# Mutations in a minibinder against a Chloroflexota cohesin domain-containing protein

The target was a cohesin domain-containing protein from Chloroflexota.

Target sequence: MQGTHFTVSYHTAGNLAANHSFIFKVPFDCQLIGVSAAASNASSGILDVGYTGALEAYVLNMDVGDSSVAAILDEPGDFVDDNFPHIAALTNIICTLDYDGAGGTAASDFTLVLTFTEG

Starting binder sequence: MSEEREKRFEKWKEEQEELLEEFEEEYKEEVKDAIEEYKDSDDDEAEQIIKDYEQFKENNRENQDEIFERIEKYFRED

Predicted structure:
């Protein structure tokens, strides 16, 4: 049986000058099955995805893509425990962008999409 | 939308609103601390921090509205 899924997106325009955090609750038990991240430029941006108390629990040090090729995680082996993470309802999802990879090239026009399936 | 799904959506909405309020307050306090650090030594940097805060706040509101719309749509559509 194919499950239904929902997406959450985050976008911020312009040259980034600082790290960004983005937080939201998932509304039901779900799995994170996709992460897509891109800037408009070839940047050193790095993304972590986790939950309150464990900011790297699902995704650790994902390099951000550019306008030609977005970075995409869509297989179990792309995630921290080689599994699509199972996430309990009402978990606080926290995405943390290191905008320039600690002294590299800052990301511009950053877009993030998370894809979840209920269950 | 079933009564069970409606109750789940309302619970999520309430907790999401609380989460966002806590997040904004924490960010606001971090911005205040940053402004205090620079205001006696670099007025231009403090002024830039204020401008960046206002842009971040507007951007965050827009993204959170989008998330709410997507999750609400998911609850309304099977």
């Amino acid at each position: 049986m194919q499950g239904t899924h929902f997406t959450v997106s985050y976008h911020t325009a312009g040259n980034l000058a600082a790290n960004h955090s983005f937080i939201f609750k998932v509304p039901f038990d779900c799995q994170l099955i996709g992460v897509s991240a891109a800037a408009s430029n070839a940047s050193s941006g790095i993304l972590d995805v986790g939950y309150t108390g464990a900011l790297e629990a699902y995704v650790l040090n994902m390099d951000v893509g550019d306008s030609s090729v977005a970075a995409i995680l869509d297989e179990p082996g792309d995630f921290v425990d080689d599994n699509f993470p199972h996430i309990a309802a009402l978990t606080n999802i926290i995405c943390t962008l290191d905008y320039d990879g600690a002294g590299g090239t800052a990301a511009s026009d950053f877009t993030l999409v998370l894809t979840f399936t209920e269950g | 939308m079933s009564e069970e799904r409606e109750k789940r959506f309302e619970k999520w909405k309430e907790e999401q609103e609380e989460l966002l309020e806590e997040f904004e307050e924490e960010y606001k306090e971090e911005v205040k601390d940053a402004i205090e650090e620079y205001k006696d030594s670099d007025d231009d940097e403090a002024e830039q921090i204020i401008k960046d805060y206002e842009q971040f706040k507007e951007n965050n509101r827009e993204n959170q509205d989008e998330i709410f719309e997507r999750i609400e749509k998911y609850f309304r559509e099977d």

All structures and outcomes described here are computed predictions, and none was tested by experiment.

## Glutamate 15 to alanine and aspartate 78 to phenylalanine

Carrying glutamate 15 to alanine and aspartate 78 to phenylalanine, the binder was predicted to bind better than the starting design. Ala15, in the first helix, gave up a salt bridge to target Lys25 but still lay against it. Phe78, at the binder's tail, met target Thr4, where aspartate had made no lasting contact, and binder Arg5 gained a salt bridge to target Glu118. Added nonpolar contact may have helped, although neither mutation was isolated. This design became the incumbent, the base for further mutations.

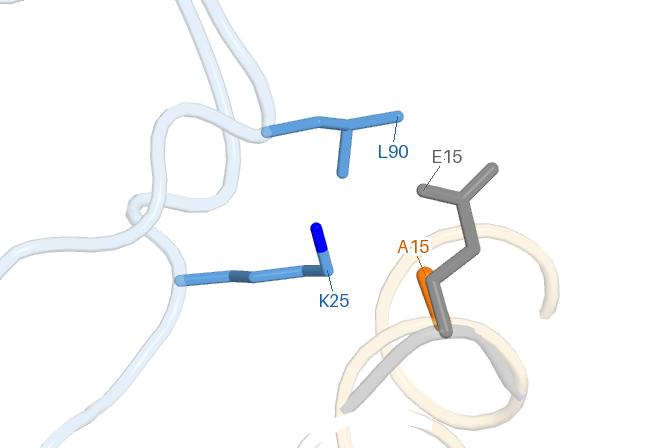
Glutamate 15 to alanine beside target Lys25 and Leu90, with the old side chain gray, the new one orange and target residues blue. The close-ups each come from a single predicted structure, whose polar contacts are dashed; only those that persist from model to model count as bonds in the text.

## Tyrosine 74 to leucine

In comparison to the incumbent, the binder carrying tyrosine 74 to leucine showed a predicted loss of affinity. Tyr74, in the second helix, had lain across target Thr4, His5, Phe6, Phe28 and Glu118, hydrogen-bonding to the glutamate. Leucine, smaller and lacking a hydroxyl, reached only the phenylalanines, and the new contacts of binder Arg5 and Phe78 lapsed. The reduced coverage was a plausible cost, and tyrosine was kept.

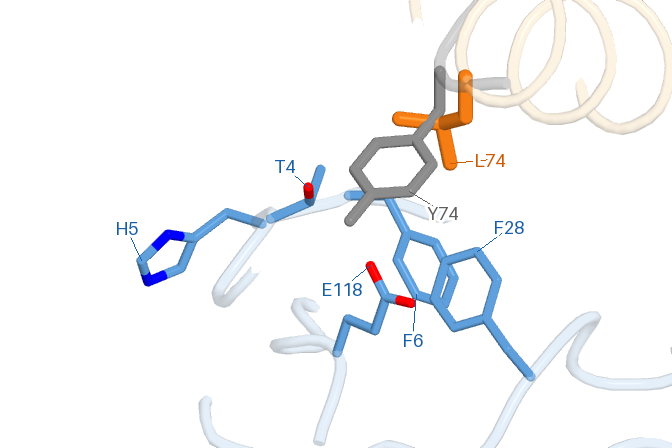
Tyrosine 74 to leucine near target Phe6, Phe28 and Glu118.

## Isoleucine 67 to asparagine and tyrosine 74 to leucine

With isoleucine 67 to asparagine and tyrosine 74 to leucine, the binder was expected to bind about as tightly as the incumbent. Leu74 again lacked the bond to target Glu118. Asn67, in the second helix, left target Phe24 but stayed against Val8 and hydrogen-bonded to the backbone of Ser9. Because Leu74 alone had been unfavorable, asparagine appeared to compensate, perhaps through that bond. Neither mutation was adopted.

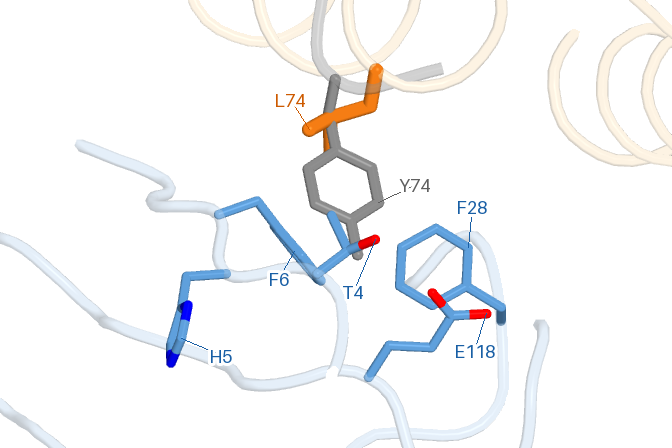
Tyrosine 74 to leucine among target Thr4, Phe6, Phe28 and Glu118.

## Phenylalanine 23 to leucine

Phenylalanine 23 to leucine produced tighter predicted binding than the incumbent. This first-helix residue lost contact with target Ser21 but kept Ile23. In the second helix, binder Asn63 gained contact with target Phe22, and binder Arg70 a hydrogen bond to target Ser9. The smaller side chain may have let the helices settle better against the target's strands. The mutation was carried forward.

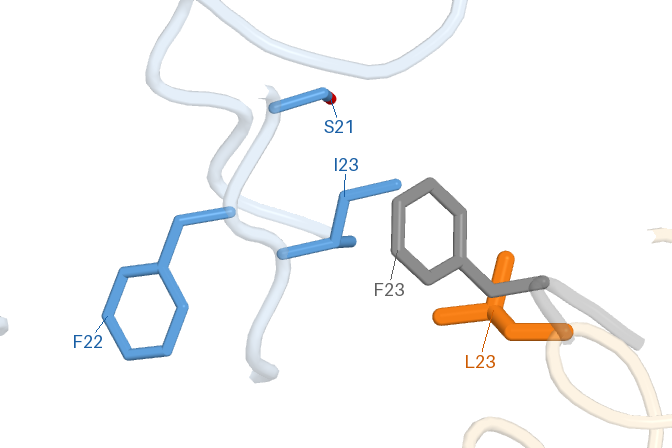
Phenylalanine 23 to leucine beside target Ser21, Phe22 and Ile23.

## Glutamine 16 to phenylalanine and phenylalanine 78 to methionine

Carrying glutamine 16 to phenylalanine and phenylalanine 78 to methionine, the binder was modelled as binding worse than the incumbent. Gln16, in the first helix, had hydrogen-bonded to the backbone of target Lys25, which phenylalanine could not do, although its ring covered Ile23, Phe24 and Lys25. Met78 touched target Thr4, whereas Phe78 had by then only grazed Gly3. The missing bond was a possible cause, and both mutations were dropped.

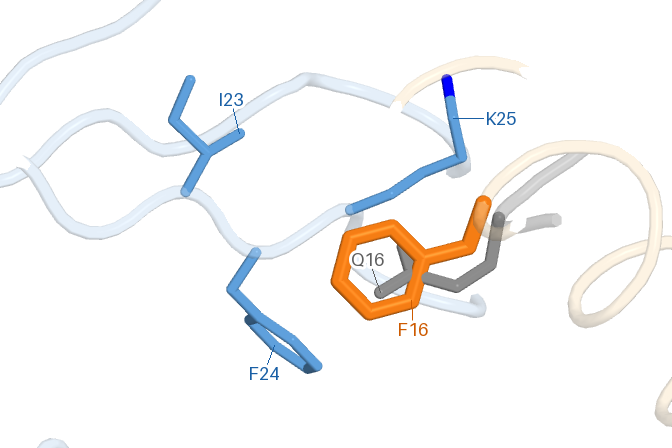
Glutamine 16 to phenylalanine beside target Ile23, Phe24 and Lys25.

## Leucine 19 to tyrosine and glutamine 64 to leucine

Relative to the incumbent, leucine 19 to tyrosine with glutamine 64 to leucine brought a large loss of predicted affinity, and the binder could not be placed reliably. Leu19, in the first helix, had nestled against target Ile23, Phe24, Lys25 and Asn92. Gln64, in the second, had hydrogen-bonded to the backbone of target Ile23. Crowding by tyrosine or leucine's inability to form that bond could have been responsible. The pair was discarded.

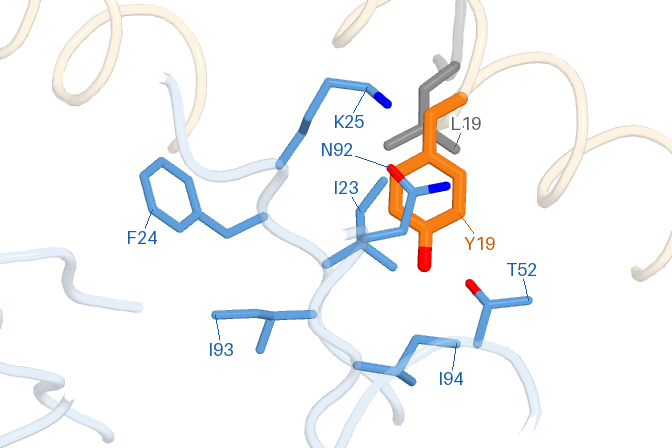
Leucine 19 to tyrosine near target Ile23, Phe24, Lys25 and Asn92.

## Tyrosine 27 to histidine and glutamine 48 to alanine

With tyrosine 27 to histidine and glutamine 48 to alanine, the binder was expected to bind more tightly. Position 27, in the first helix, had no persistent target contact before or after, and Ala48, in the second, only brushed target Ala17. Binder Asp52, however, now rested against the target loop at Ala17 and Ala18 and hydrogen-bonded to the Ala17 backbone. The benefit therefore seemed indirect and could not be assigned to either mutation. This design became the incumbent.

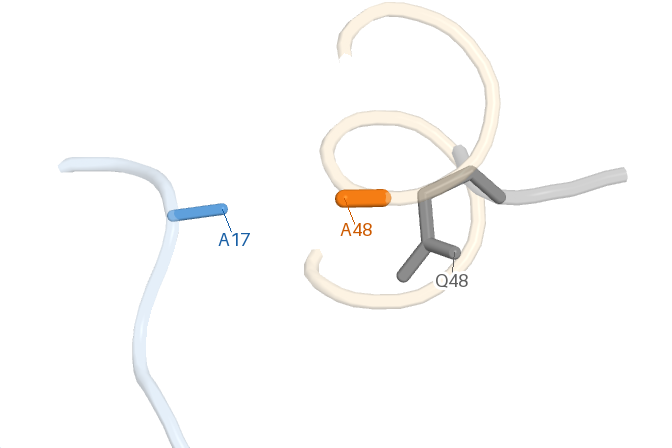
Glutamine 48 to alanine near target Ala17, with the old binder laid onto the new pose.

## Leucine 23 to phenylalanine and glutamate 66 to threonine

Leucine 23 to phenylalanine with glutamate 66 to threonine produced much looser predicted binding than the incumbent. Local contacts scarcely changed: position 23 still met target Ile23, and position 66, in the second helix, still skimmed target Ser9. Farther away, binder Lys11 left target Leu90 and binder Asp52 left target Ala17, suggesting a shift in seating. Neither mutation was kept.

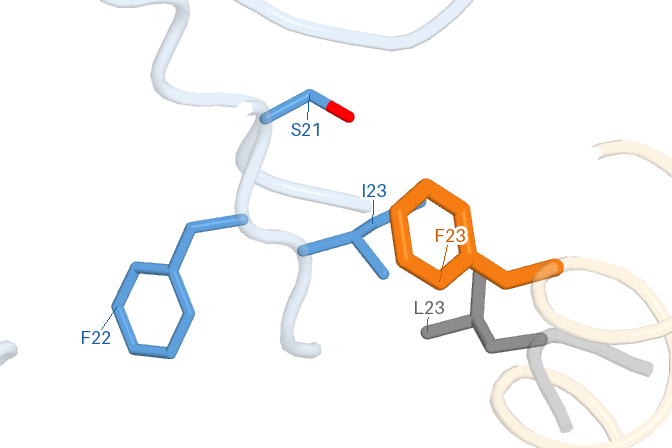
Leucine 23 to phenylalanine near target Ser21 and Ile23.

## Glutamate 66 to lysine and phenylalanine 75 to leucine

Carrying glutamate 66 to lysine and phenylalanine 75 to leucine, the binder was predicted to bind far worse than the incumbent. Lys66 reversed a charge and lost a marginal contact with target Ser9. Phe75, late in the second helix, had covered target Pro27 and Phe28, but leucine reached only Phe28. Binder Asp52 also left the Ala17 loop. Aromatic rings stack well on proline, so that loss may have contributed, though the effects were not separated. The incumbent stood.

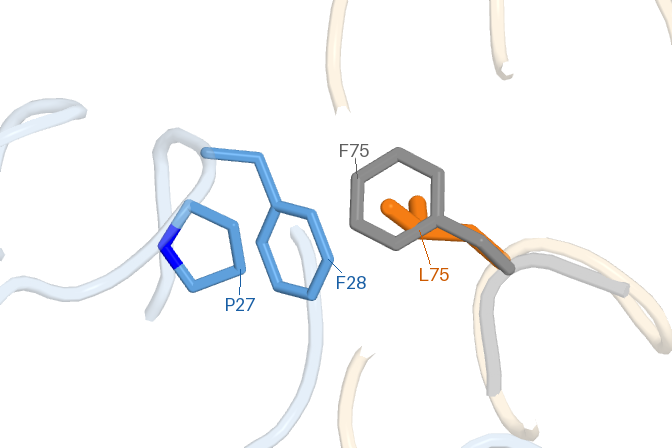
Phenylalanine 75 to leucine beside target Pro27 and Phe28.

## Isoleucine 67 to leucine

In comparison to the incumbent, the binder carrying isoleucine 67 to leucine showed lower computed affinity and was set aside. Both isomers touched target Val8 and Phe24, so local contacts did not explain the result, although binder Lys11 and Asp52 lost contacts elsewhere. Given the apparent tolerance of asparagine earlier, hydrophobicity alone did not seem to govern this position.

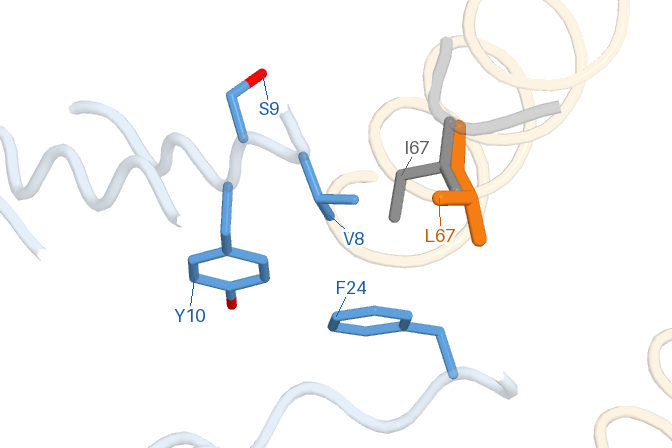
Isoleucine 67 to leucine near target Val8 and Phe24.

## Glutamine 16 to arginine and isoleucine 71 to valine

With glutamine 16 to arginine and isoleucine 71 to valine, the binder was expected to bind less tightly. Arg16 lost the backbone hydrogen bond and only grazed target Lys25, whose positive charge it shared. Val71, in the second helix, kept target Pro27 and added Phe6. As with Phe16, the lost bond was a candidate explanation, but a second mutation again confounded it. Both were rejected.

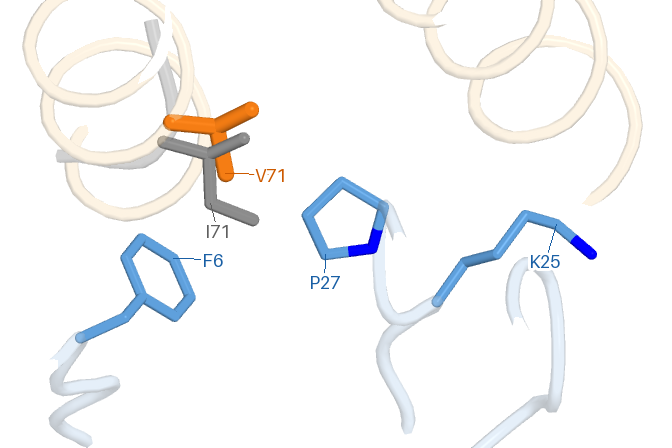
Isoleucine 71 to valine near target Phe6 and Pro27.

## Tyrosine 53 to serine

Tyrosine 53 to serine produced looser predicted binding than the incumbent. From the second helix, the tyrosine had leaned on target Ala18 and His20. Serine made no lasting contact, and neighboring Asp52 in the binder lost its hold on target Ala17 and Ala18. A large side chain was probably needed to span this gap, and Tyr53 was retained.

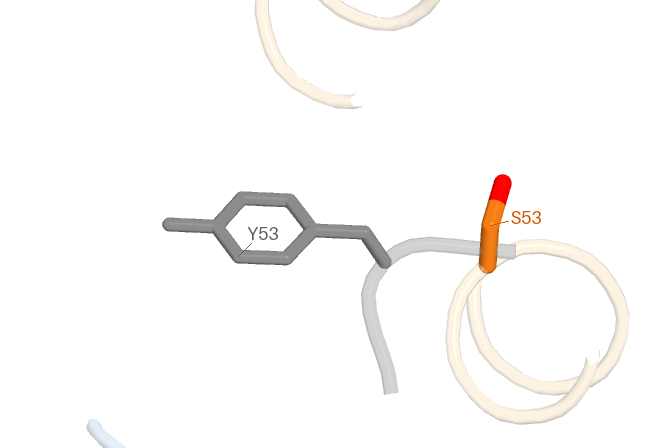
Tyrosine 53 to serine, with the old binder laid onto the new pose and no target residue close enough to draw.

## Leucine 23 to phenylalanine

Carrying leucine 23 to phenylalanine alone, the binder was predicted to bind far worse than the incumbent. The ring still met target Ile23, but binder Lys11 lost target Leu90 and binder Asp52 lost its bond to target Ala17. This mutation was thus sufficient for a large loss without Thr66. Every comparison at position 23 favored leucine, perhaps because the bulkier ring disturbed the seating of the helices. Leu23 stayed.

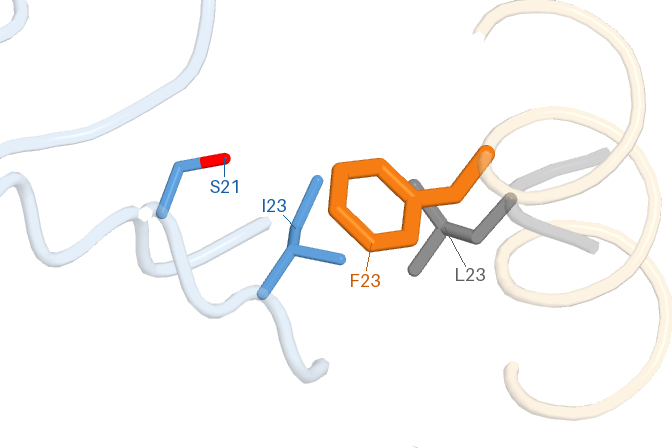
Leucine 23 to phenylalanine beside target Ser21 and Ile23.

## Isoleucine 49 to leucine

Compared with the incumbent, the binder carrying isoleucine 49 to leucine showed a predicted loss of affinity and was not pursued. Ile49, in the second helix, had only just reached target Ala17, and leucine had no stable contact. Binder Asp52 also left that loop. This had happened after several unrelated mutations, so it may have marked a fragile contact more than a specific cause.

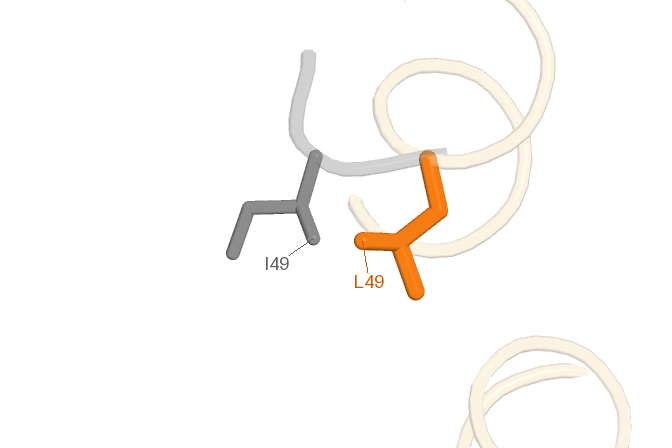
Isoleucine 49 to leucine, with the old binder laid onto the new pose and no target residue near enough to show.

## Arginine 8 to tryptophan and aspartate 52 to isoleucine

With arginine 8 to tryptophan and aspartate 52 to isoleucine, the binder was expected to bind much less tightly. In the first helix, Trp8 traded arginine's contact with target Phe28 for Ala89, Leu90 and a hydrogen bond to the Pro27 backbone. Ile52 lost all of aspartate's contacts, including hydrogen bonds to target Ala17 and His20, and binder Tyr53 also disengaged. Release of this end may have outweighed any gain from tryptophan, but neither mutation was tried alone. Both were discarded.

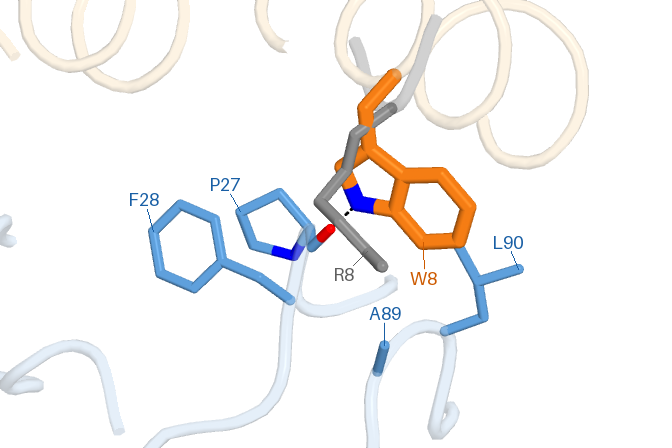
Arginine 8 to tryptophan near target Pro27, Phe28, Ala89 and Leu90.

## Arginine 70 to histidine

Arginine 70 to histidine produced much looser computed binding than the incumbent. Arg70 had extended from the second helix to hydrogen-bond with Thr7 and Ser9 on a target strand. Histidine made only glancing contact with them, and binder Asp52 again left the Ala17 loop. The shorter side chain probably lacked the reach for these bonds, and arginine was kept.

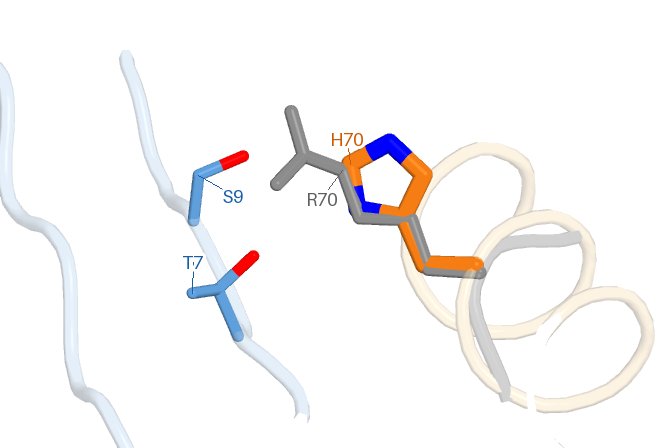
Arginine 70 to histidine beside target Thr7 and Ser9.

## Glutamine 16 to tyrosine

Carrying glutamine 16 to tyrosine, the binder was predicted to bind far worse than the incumbent. The ring lay against target Phe24 and Lys25 without bonding to the Lys25 backbone, and binder Leu19 lost target Ile23. This isolated mutation agreed with the phenylalanine and arginine designs, suggesting that glutamine's compact amide suited the backbone better than larger side chains did. Gln16 remained.

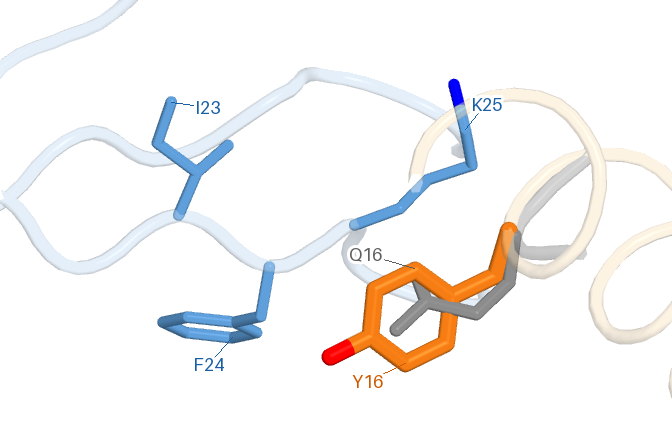
Glutamine 16 to tyrosine beside target Ile23, Phe24 and Lys25.

## Tryptophan 12 to isoleucine and phenylalanine 56 to asparagine

Relative to the incumbent, tryptophan 12 to isoleucine with phenylalanine 56 to asparagine brought a large predicted loss of affinity, leaving no dependable model of the complex. Trp12, in the first helix, had covered target Lys25, Pro27 and Leu90 and hydrogen-bonded to the Lys25 backbone. Phe56, in the second, had rested on target His20. Removing both rings probably weakened separate anchors, in unknown proportions. The pair was rejected.

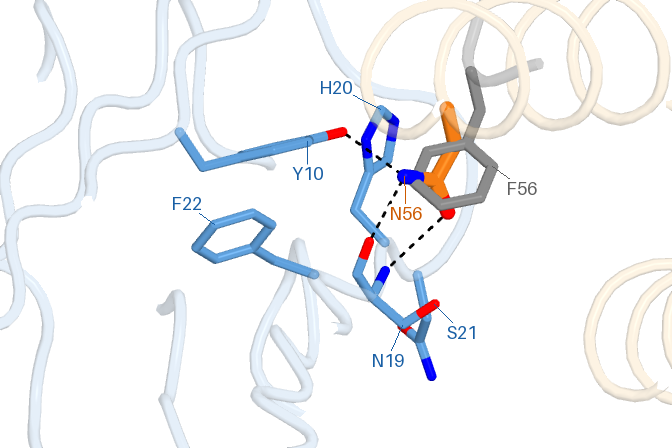
Phenylalanine 56 to asparagine near target Tyr10, His20 and Phe22.

## Phenylalanine 56 to tyrosine

With phenylalanine 56 to tyrosine, the binder was expected to bind less tightly. Tyr56 did not maintain the contact with target His20, and binder Asp52 left target Ala17 and Ala18. The added hydroxyl may have been hard to accommodate at a site suited to a nonpolar ring. The incumbent was retained.

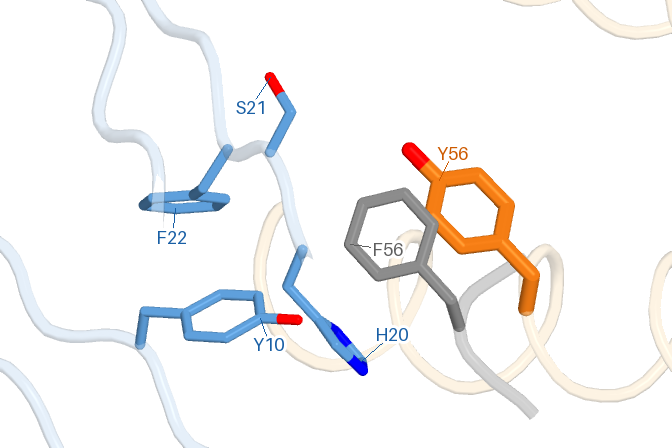
Phenylalanine 56 to tyrosine near target Tyr10, His20 and Phe22.

## The resulting design and the target's preferences

The best design combined glutamate 15 to alanine, phenylalanine 23 to leucine, tyrosine 27 to histidine, glutamine 48 to alanine and aspartate 78 to phenylalanine. It was predicted to bind far better than the starting design, with a confidently modelled interface.

Final binder sequence: MSEEREKRFEKWKEAQEELLEELEEEHKEEVKDAIEEYKDSDDDEAEAIIKDYEQFKENNRENQDEIFERIEKYFREF

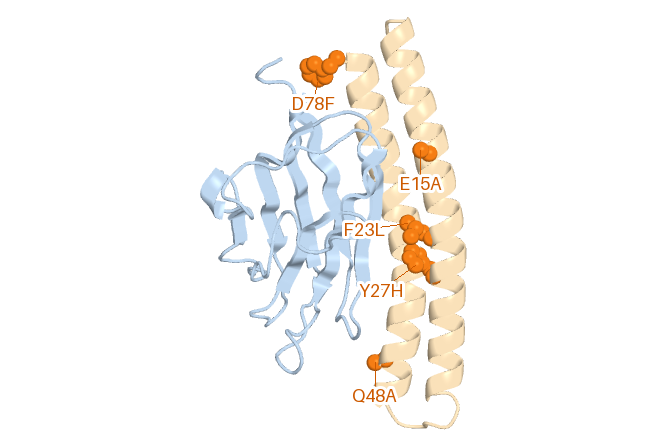
The final complex, with the target pale blue, the binder pale orange and side chains that differ from the start as orange spheres.

Along the binder's first helix, the predictions favored glutamine at 16, bonded to the backbone of target Lys25, and leucine at 23 against target Ile23. Along the second, they favored tyrosine at 53 and phenylalanine at 56 near target His20, isoleucine over leucine at 67, a long hydrogen-bond donor at 70 for target Thr7 and Ser9, and tyrosine at 74 for the patch around target Phe6, Phe28 and Glu118.

Binder Trp12, Leu19 and Phe75 supplied nonpolar contact along the target from Ile23 to Phe28, while Asp52 and Gln64 bonded to the target backbone. These also appeared worth preserving, though each was mutated only alongside another residue.

The predictions argued against rings at 16 and 23, against shortening 53 or 70, and against assuming that conservative exchanges at 49, 56 or 67 were harmless. Overall, they favored closely fitting nonpolar side chains combined with well-placed hydrogen bonds, and added bulk did not compensate where such a bond was lost.